# Reading an antibody interface with a COG4315 lipoprotein

The target is a COG4315 family predicted lipoprotein from Actinomycetes, possibly a single domain of it: MKVSQTAVGQVLADQTGRTLYAFTKDKDKPAACDADCVAVWPVMAGKAAAGDGVTASLLGEAKESDSLTQVTYKGWPLYYYVGDSVPGDVNGTGIDTAWFPLSPDGSLLKTQP

The starting binder is an antibody Fv: VH: EVKLVESGGDLVKPGGSLKLSCAASGFTFSDYDMSWVRQTPDKRLEWVATILDDGSETYYPDSVKGRFTISRDNAKNTLYLQIDSLKSEDTAIYFCARRELIFGLDYWGQGTSVTVSS VL: DIVMTQSPATLSVTPGDRVSLSCRASQTIEGFLHWYQQKSHESPRLLIKFSSMLASGIPSRFSGSGSGSDFTLSINSVEPEDVGVYYCQNNFNMLLTFGGGTKLEIK

Predicted structure:
């Protein structure tokens, strides 16, 4: 996991530069994103190591099923967006007013008003 | 089985007010955002309000903003639409619909008819 | 606001025909486009979600395609029960605008 500079500021990304998103409804119930939702917002599965600018103590894991573990950051399960095509894309930002990139401090980057 | 039942539609005069209700059953109501959609006599569909699952935010098109108020009572599994300052263009069948997040309105009620006539 | 334009307004077909219904958004909405079917005297029914995903219980003769601003609903072999009005809907933002509809008729 690393920090990328993007149009909305510094965001968490995977090692290839793919932007990571949080889903605000996850705080209310686990696995709020079902199979259809995950087809649009694939989970970041497995474990992640903290690269430069990433706070390792905020990294964690959530068990989504007996066979699936999802990376978390500051308690947020992390997702990709299928509409992002190249490293640094943030096309998932603010979708449904529920999907946002994360800053390195773990806060959600809401779109500018 | 998911079921949505609208009520409260009536014949009303311009400038009047009306409160619509939608009784929900067959799912955990508090887990879902809800919307109202109306169908005008020319068969056009028009979205008129959305409320988040916890009631924290509401959304309206400019055409009804300030006159329409969506609300919910999660303890009673009921969605509401308060319609004030009624106009002739508010004449429609009003549907209650459940949002499946970014995947649209997956269940609709049968609708309740509102007619605004002098 | 995002304007959704559907064409044709009416489509008259024979059972067994393959048909395509068009929906165009006034700006890119990526894949955030849904299709609804409304039969006479019924409520709308979700048909296709996220441009191409078949909703639960919908026959496989229905399909959706497109992304960005141009979208198509296809029926590969029209059946008599498919008569009705088909609406597209933007869900790219919280302003959930519908298209004007396409009426499907049997000749």
């Amino acid at each position: 996991m690393k920090v990328s500079q993007t149009a909305v500021g510094q965001v968490l990304a995977d090692q290839t530069g793919r932007t990571l998103y949080a889903f605000t409804k996850d705080k209310d119930k686990p696995a709020a994103c079902d199979a259809d939702c995950v087809a649009v917002w694939p989970v970041m599965a497995g474990k992640a190591a903290a690269g430069d600018g990433v706070t390792a103590s905020l990294l964690g894991e959530a068990k989504e099923s007996d066979s699936l573990t999802q990376v978390t950051y500051k308690g947020w399960p992390l997702y990709y967006y299928v509409g992002d095509s190249v490293p640094g894309d943030v096309n998932g930002t603010g979708i449904d007013t529920a999907w946002f990139p994360l800053s390195p401090d773990g806060s959600l980057l809401k779109t500018q008003p | 089985e998911v079921k949505l039942v609208e009520s409260g539609g009536d014949l009303v005069k311009p400038g009047g007010s009306l409160k619509l209700s939608c009784a929900a059953s067959g799912f955990t109501f508090s887990d879902y955002d809800m919307s109202w959609v109306r169908q005008t006599p020319d068969k056009r569909l028009e979205w008129v309000a959305t409320i988040l699952d916890d009631g924290s935010e509401t959304y309206y098109p400019d055409s009804v903003k300030g006159r329409f108020t969506i609300s919910r009572d999660n303890a009673k599994n009921t969605l509401y639409l308060q319609i004030d300052s009624l106009k002739s263009e508010d004449t429609a069948i009003y549907f209650c619909a459940r949002r499946e997040l970014i995947f649209g309105l997956d269940y609709w009620g049968q609708g309740t008819s509102v007619t605004v006539s002098s | 606001d995002i304007v959704m334009t559907q064409s044709p307004a009416t489509l008259s077909v024979t059972p067994g025909d393959r048909v395509s219904l068009s929906c165009r958004a006034s700006q890119t909405i990526e894949g955030f486009l849904h299709w609804y079917q409304q039969k006479s005297h019924e409520s709308p029914r979700l048909l296709i979600k996220f441009s191409s995903m078949l909703a639960s219980g919908i026959p496989s003769r229905f399909s959706g395609s497109g992304s960005g601003s141009d979208f198509t609903l296809s029926i590969n072999s029209v059946e008599p029960e498919d008569v009705g009005v088909y609406y597209c809907q933007n869900n790219f933002n919280m302003l959930l605008t519908f298209g004007g509809g396409t009426k499907l008729e049997i000749k």

The site includes target D36, C37 and V40 in a helix, acidic loop residues D34 and D96, lysines K25 and K29, and a patch formed by Y81 and I95. Residues are numbered sequentially along each chain, rather than by an antibody scheme.

All structures and outcomes here are computed predictions, judged at the interface, and none is measured. Each design is made from and compared with the parent, the best design so far.

## The light-chain CDR-L2 and heavy-chain CDR-H2 edges

Problem: What does light-chain M53P do?

Solution: It is predicted to diminish binding. The methionine rests against target D36, whereas the proline design cannot be placed reliably. Proline may remove that packing or distort the loop.

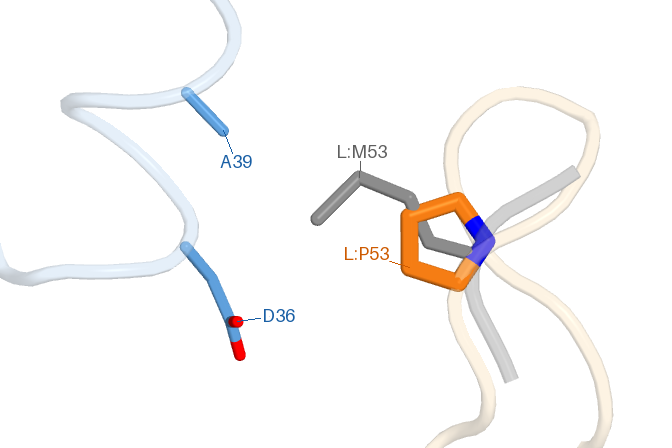
Light-chain M53P is shown with target D36 and A39, with the old side chain gray, the new one orange and target residues blue. Throughout, dashed lines are the polar contacts of just the one model drawn; the text goes by what most predictions agree on, which may be fewer bonds.

Problem: How does heavy-chain E57I fare?

Solution: Predicted binding is essentially unchanged, so the parent stays. The glutamate has no stable target contact, and isoleucine only grazes target T97.

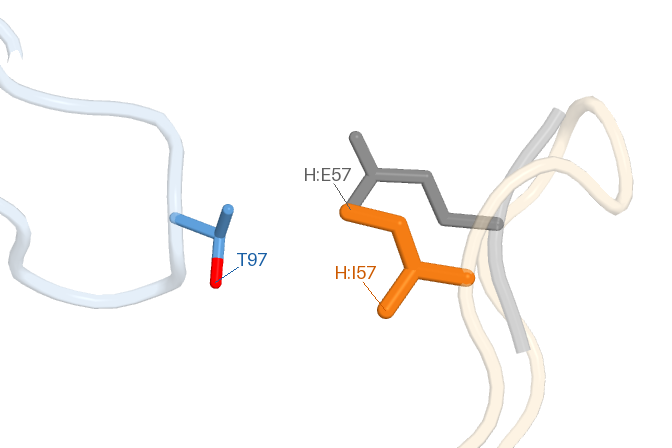
Heavy-chain E57I appears beside target T97.

## The salt bridges and their neighbors

Problem: What follows from heavy-chain D33G with light-chain F50Q?

Solution: The pair is predicted to diminish binding greatly. In the parent, heavy-chain D33 forms a salt bridge with target K25, and light-chain F50 lies against target V40. The new design has no dependable pose, and neither edit can be blamed alone.

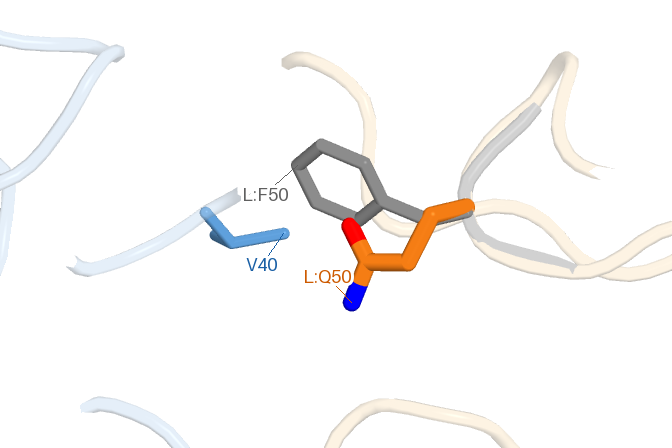
Light-chain F50Q is overlaid on the parent's pose, with target V40.

Problem: What about heavy-chain R99Y with light-chain K49R?

Solution: Predicted binding diminishes sharply. The original residues form salt bridges with target D96 and D36, respectively. Tyrosine removes a positive charge and arginine reshapes one, but without a reliable pose their effects remain unresolved.

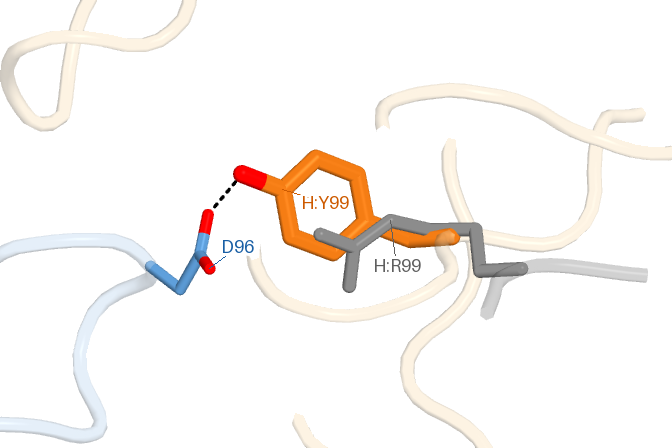
Heavy-chain R99Y appears with target D96.

Problem: How do heavy-chain D53Y and light-chain E30F fare together?

Solution: They are predicted to diminish binding severely. Heavy-chain D53 pairs with target K25, though it sits near the like-charged target D28. Light-chain E30 touches and hydrogen-bonds to target Y81. No trustworthy pose emerges with the aromatic replacements, perhaps because one or both polar contacts matter.

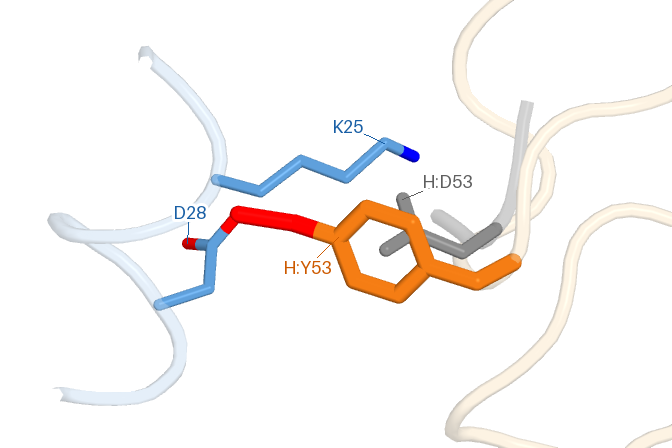
Heavy-chain D53Y is shown with target K25 and D28.

## The target's Y81 patch and acidic stretch

Problem: What is the effect of light-chain F32H, in CDR-L1?

Solution: It is predicted to boost binding and is carried forward. Phenylalanine packs against target Y81 and I95. The smaller histidine keeps the I95 contact and hydrogen-bonds to Y81, so it may fit this partly polar patch more comfortably. Elsewhere, heavy-chain L101 gains contact with target D96, and heavy-chain E100 no longer lies close to target D36.

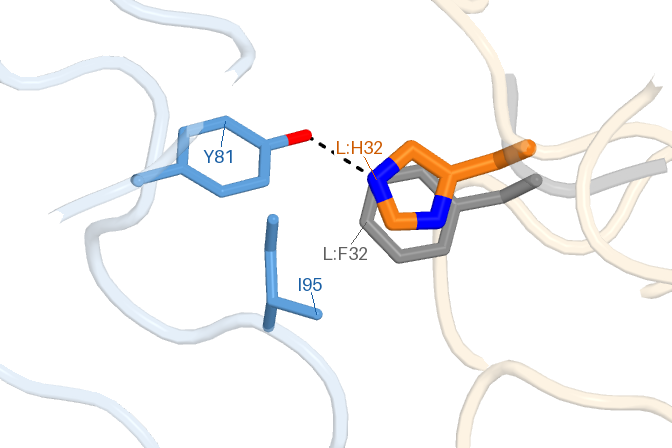
Light-chain F32H appears with target Y81 and I95.

Problem: What happens with heavy-chain E100K, in CDR-H3?

Solution: The edit boosts predicted binding, and this design becomes the parent. Glutamate places a negative charge near target D34, while lysine forms salt bridges with target D34 and D36. Turning repulsion into attraction is the likely reason. Heavy-chain D31 also gains packing against target K29.

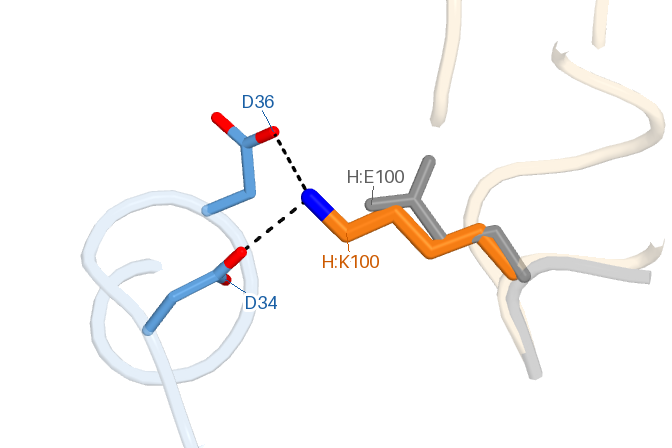
Heavy-chain E100K is shown with target D34 and D36.

## CDR-H3 and the light-chain residues around the target helix

Problem: Does heavy-chain L105F change anything?

Solution: Predicted binding holds about level, and the edit is not kept. Neither side chain makes a lasting contact with the target.

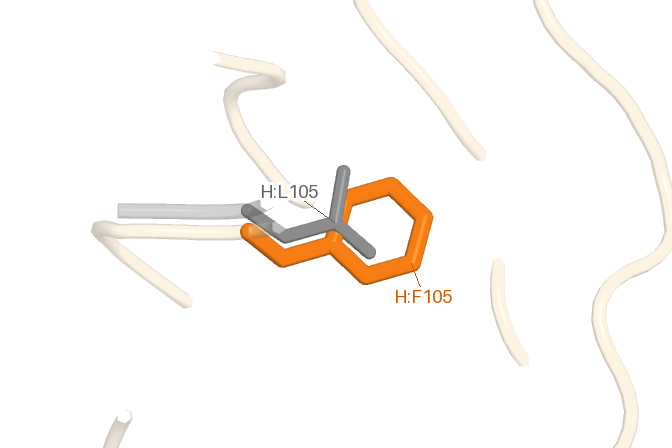
Heavy-chain L105F has no target residue near enough to draw.

Problem: How does heavy-chain F103I compare with the parent?

Solution: It is predicted to diminish binding. The ring spans target D36, C37 and V40, but isoleucine reaches only D36. New packing of heavy-chain I102 against target W41, and of light-chain E30 against target Y81, apparently fails to offset the lost coverage of the helix.

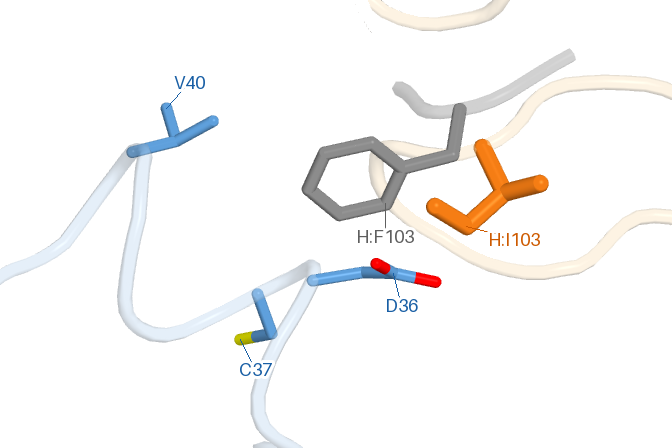
Heavy-chain F103I appears with target D36, C37 and V40.

Problem: What comes of heavy-chain I102F with the reversion light-chain H32F?

Solution: Predicted binding is about the same, so the parent stays. Heavy-chain I102 touches target V40, while phenylalanine also reaches target C37, W41, D96 and W99, keeping the backbone hydrogen bond to D96. The reversion trades the hydrogen bond to target Y81 for packing. Heavy-chain K100 loses its bridge to target D36, and heavy-chain L101 its contact with target D96. Gains and losses may cancel.

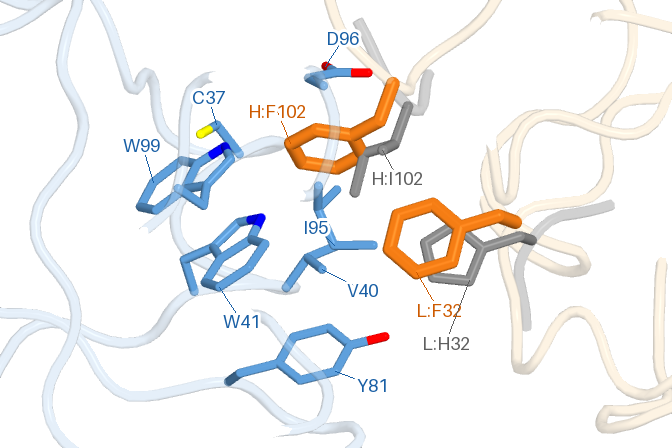
Heavy-chain I102F and light-chain H32F appear with target C37, V40, W41, Y81, I95, D96 and W99.

Problem: What does heavy-chain I102H do?

Solution: It diminishes predicted binding. Histidine keeps the backbone bond, adds hydrogen bonds to target W41 and D96, and lies against both and target I95, but leaves target V40. Burying a polar ring may cost more than those bonds repay.

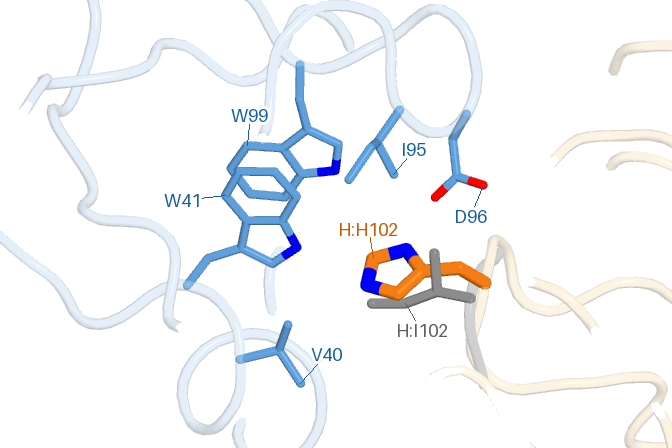
Heavy-chain I102H is shown with target V40, W41, I95, D96 and W99.

Problem: How does light-chain H32I fare?

Solution: Binding is predicted to stay much the same, and histidine is retained. Isoleucine loses the hydrogen bond to target Y81 and only brushes Y81 and I95. That bond therefore seems dispensable, and modest size may matter more.

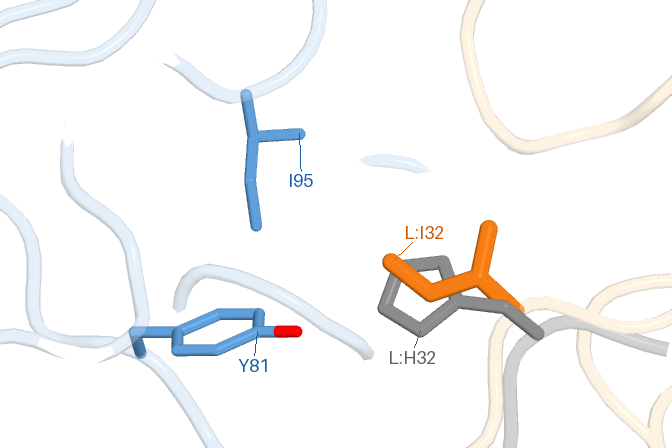
Light-chain H32I appears with target Y81 and I95.

Problem: What follows from light-chain M53Q?

Solution: The edit is predicted to diminish binding. Methionine sits against target D36, whereas glutamine merely skims target D36, A39 and V40. The flexible, nonpolar side chain may settle better on the helix.

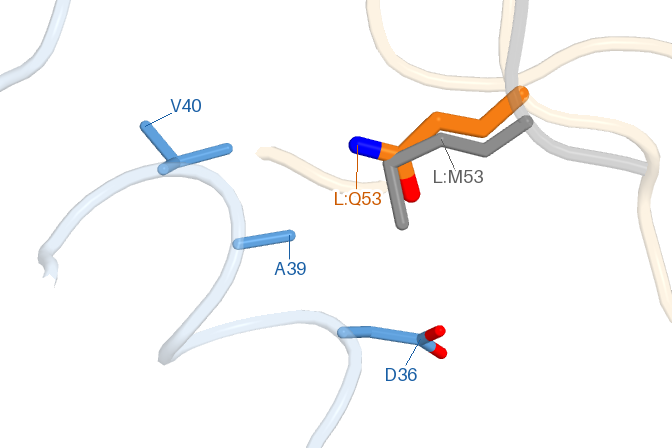
Light-chain M53Q is shown with target D36, A39 and V40.

Problem: What is the effect of heavy-chain I102Y?

Solution: Predicted binding is greatly diminished. Isoleucine's contact with target V40 and backbone bond to target D96 give way to an uncertain pose. Phenylalanine is tolerated here, albeit alongside another edit, so the added hydroxyl may be hard to accommodate.

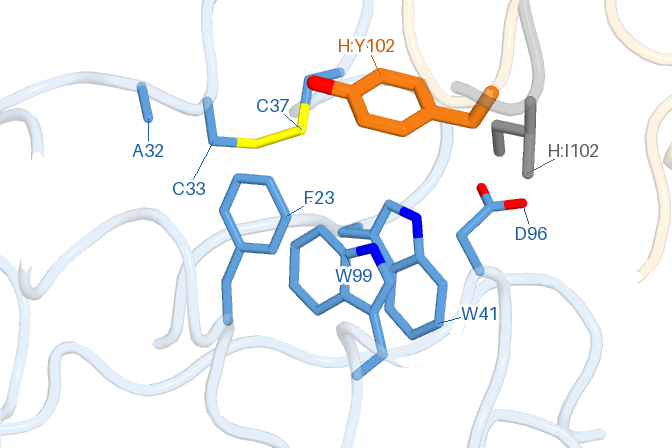
Heavy-chain I102Y appears with target F23, A32, C33, C37, W41, D96 and W99.

## CDR-H1 and CDR-L1

Problem: What happens with heavy-chain D33F?

Solution: It is predicted to boost binding and joins the parent. The aspartate, initially bridged to target K25, by now hardly reaches it. Phenylalanine instead packs against target D96, although heavy-chain D31 loses packing with target K29. Replacing an underused negative charge near an acidic target residue plausibly helps.

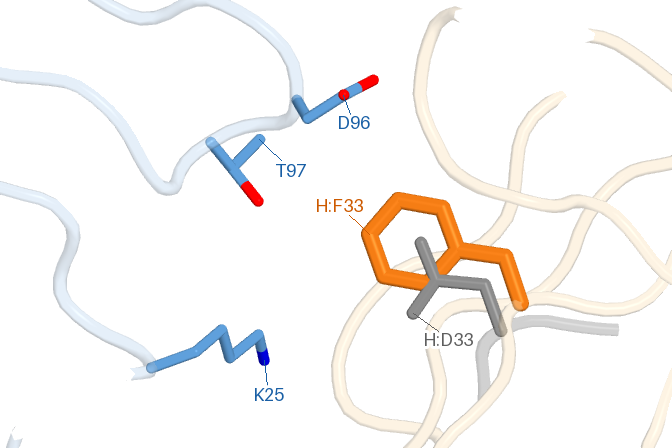
Heavy-chain D33F is shown with target K25, D96 and T97.

Problem: How does light-chain H32W compare?

Solution: It diminishes predicted binding. Tryptophan still hydrogen-bonds to target Y81 and adds packing against target V40 and I95, but heavy-chain K100 loses its bridge to target D36. The larger ring may push neighboring loops out of position.

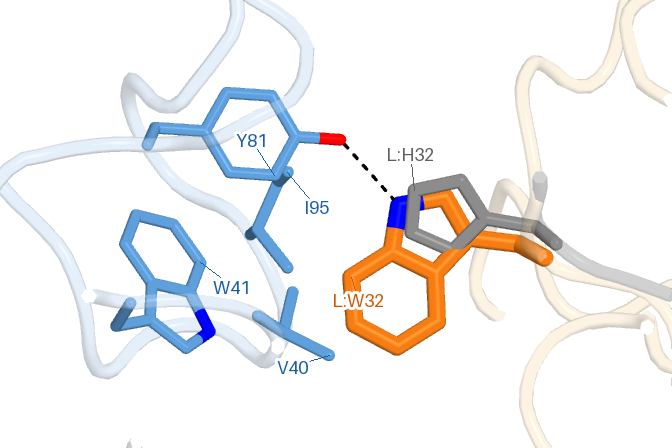
Light-chain H32W appears with target V40, W41, Y81 and I95.

## The surface around target V40

Problem: What comes of heavy-chain F103S with light-chain F50Y?

Solution: Together they are predicted to diminish binding greatly. In the parent, heavy-chain F103 covers target D36, C37 and V40, and light-chain F50 meets target V40 and V82. The new design cannot be positioned with confidence. Losing the heavy-chain ring is a plausible cause, given F103I, but the added hydroxyl may contribute.

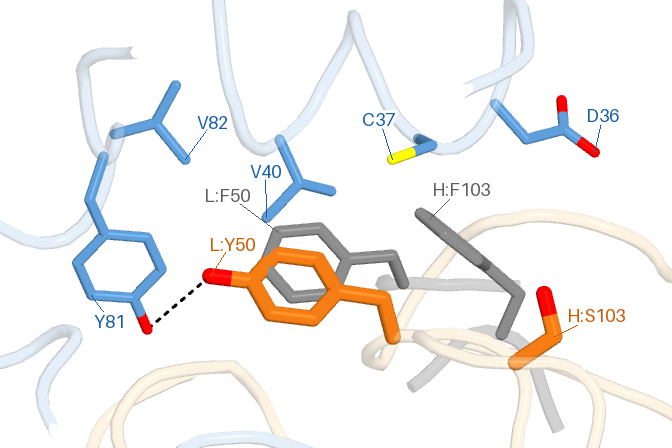
Light-chain F50Y and heavy-chain F103S appear with target D36, C37, V40, Y81 and V82.

Problem: What about heavy-chain I102P with light-chain F92Y?

Solution: The pair is predicted to boost binding, and both edits are kept. Proline gives up the backbone hydrogen bond to target D96 but extends packing from target V40 to C37 and W41, a surface that may suit its compact, nonpolar ring. Light-chain position 92, in CDR-L3, has no stable target contact before or after, though an indirect contribution cannot be excluded.

Light-chain E30, H32 and K49 gain packing against target Y81, I95 and D36, respectively. Heavy-chain F33 loses contact with target D96, and heavy-chain K100 its bridge to target D36.

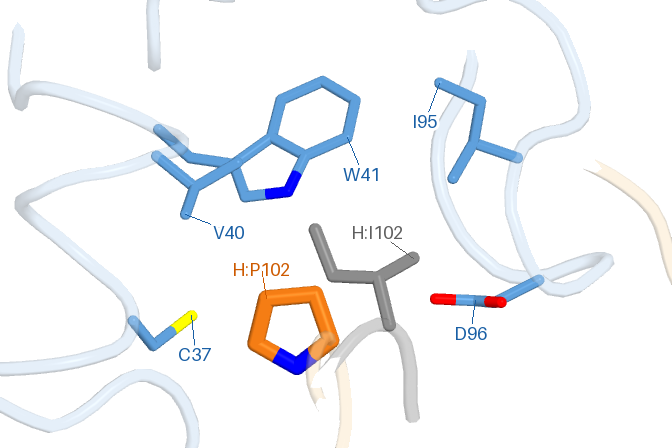
Heavy-chain I102P is shown with target C37, V40, W41, I95 and D96.

## The whole interface

The best design carries heavy-chain D33F, E100K and I102P with light-chain F32H and F92Y, which together are predicted to boost binding greatly over the start: VH: EVKLVESGGDLVKPGGSLKLSCAASGFTFSDYFMSWVRQTPDKRLEWVATILDDGSETYYPDSVKGRFTISRDNAKNTLYLQIDSLKSEDTAIYFCARRKLPFGLDYWGQGTSVTVSS VL: DIVMTQSPATLSVTPGDRVSLSCRASQTIEGHLHWYQQKSHESPRLLIKFSSMLASGIPSRFSGSGSGSDFTLSINSVEPEDVGVYYCQNNYNMLLTFGGGTKLEIK

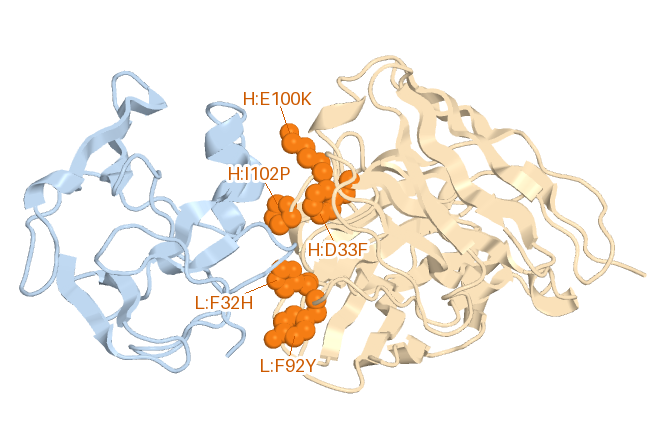
The final complex shows the target in pale blue and the binder in pale orange, with side chains that differ from the start as orange spheres.

The predictions favor nonpolar cover around target C37, V40 and W41: a compact residue at heavy-chain 102, phenylalanine at heavy-chain 103, and light-chain F50 and M53 alongside. Heavy-chain L101 and light-chain M94 add packing against target D96. At target Y81 and I95, they favor a modestly sized residue at light-chain 32, accompanied by light-chain E30. Phenylalanine is preferred to aspartate at heavy-chain 33, although the final contacts do not explain why.

Around this core, they favor complementary charges. Heavy-chain R99 and K100 and light-chain K49 face target D96, D34 and D36, while heavy-chain D31 and D53 face target K29 and K25. Among these, only heavy-chain position 100 is tested alone.

The predictions argue against a negative charge at heavy-chain 100, polar aromatics at heavy-chain 102, smaller side chains at heavy-chain 103, tryptophan at light-chain 32, and proline or glutamine at light-chain 53. They favor matched shape and charge over simply adding contacts.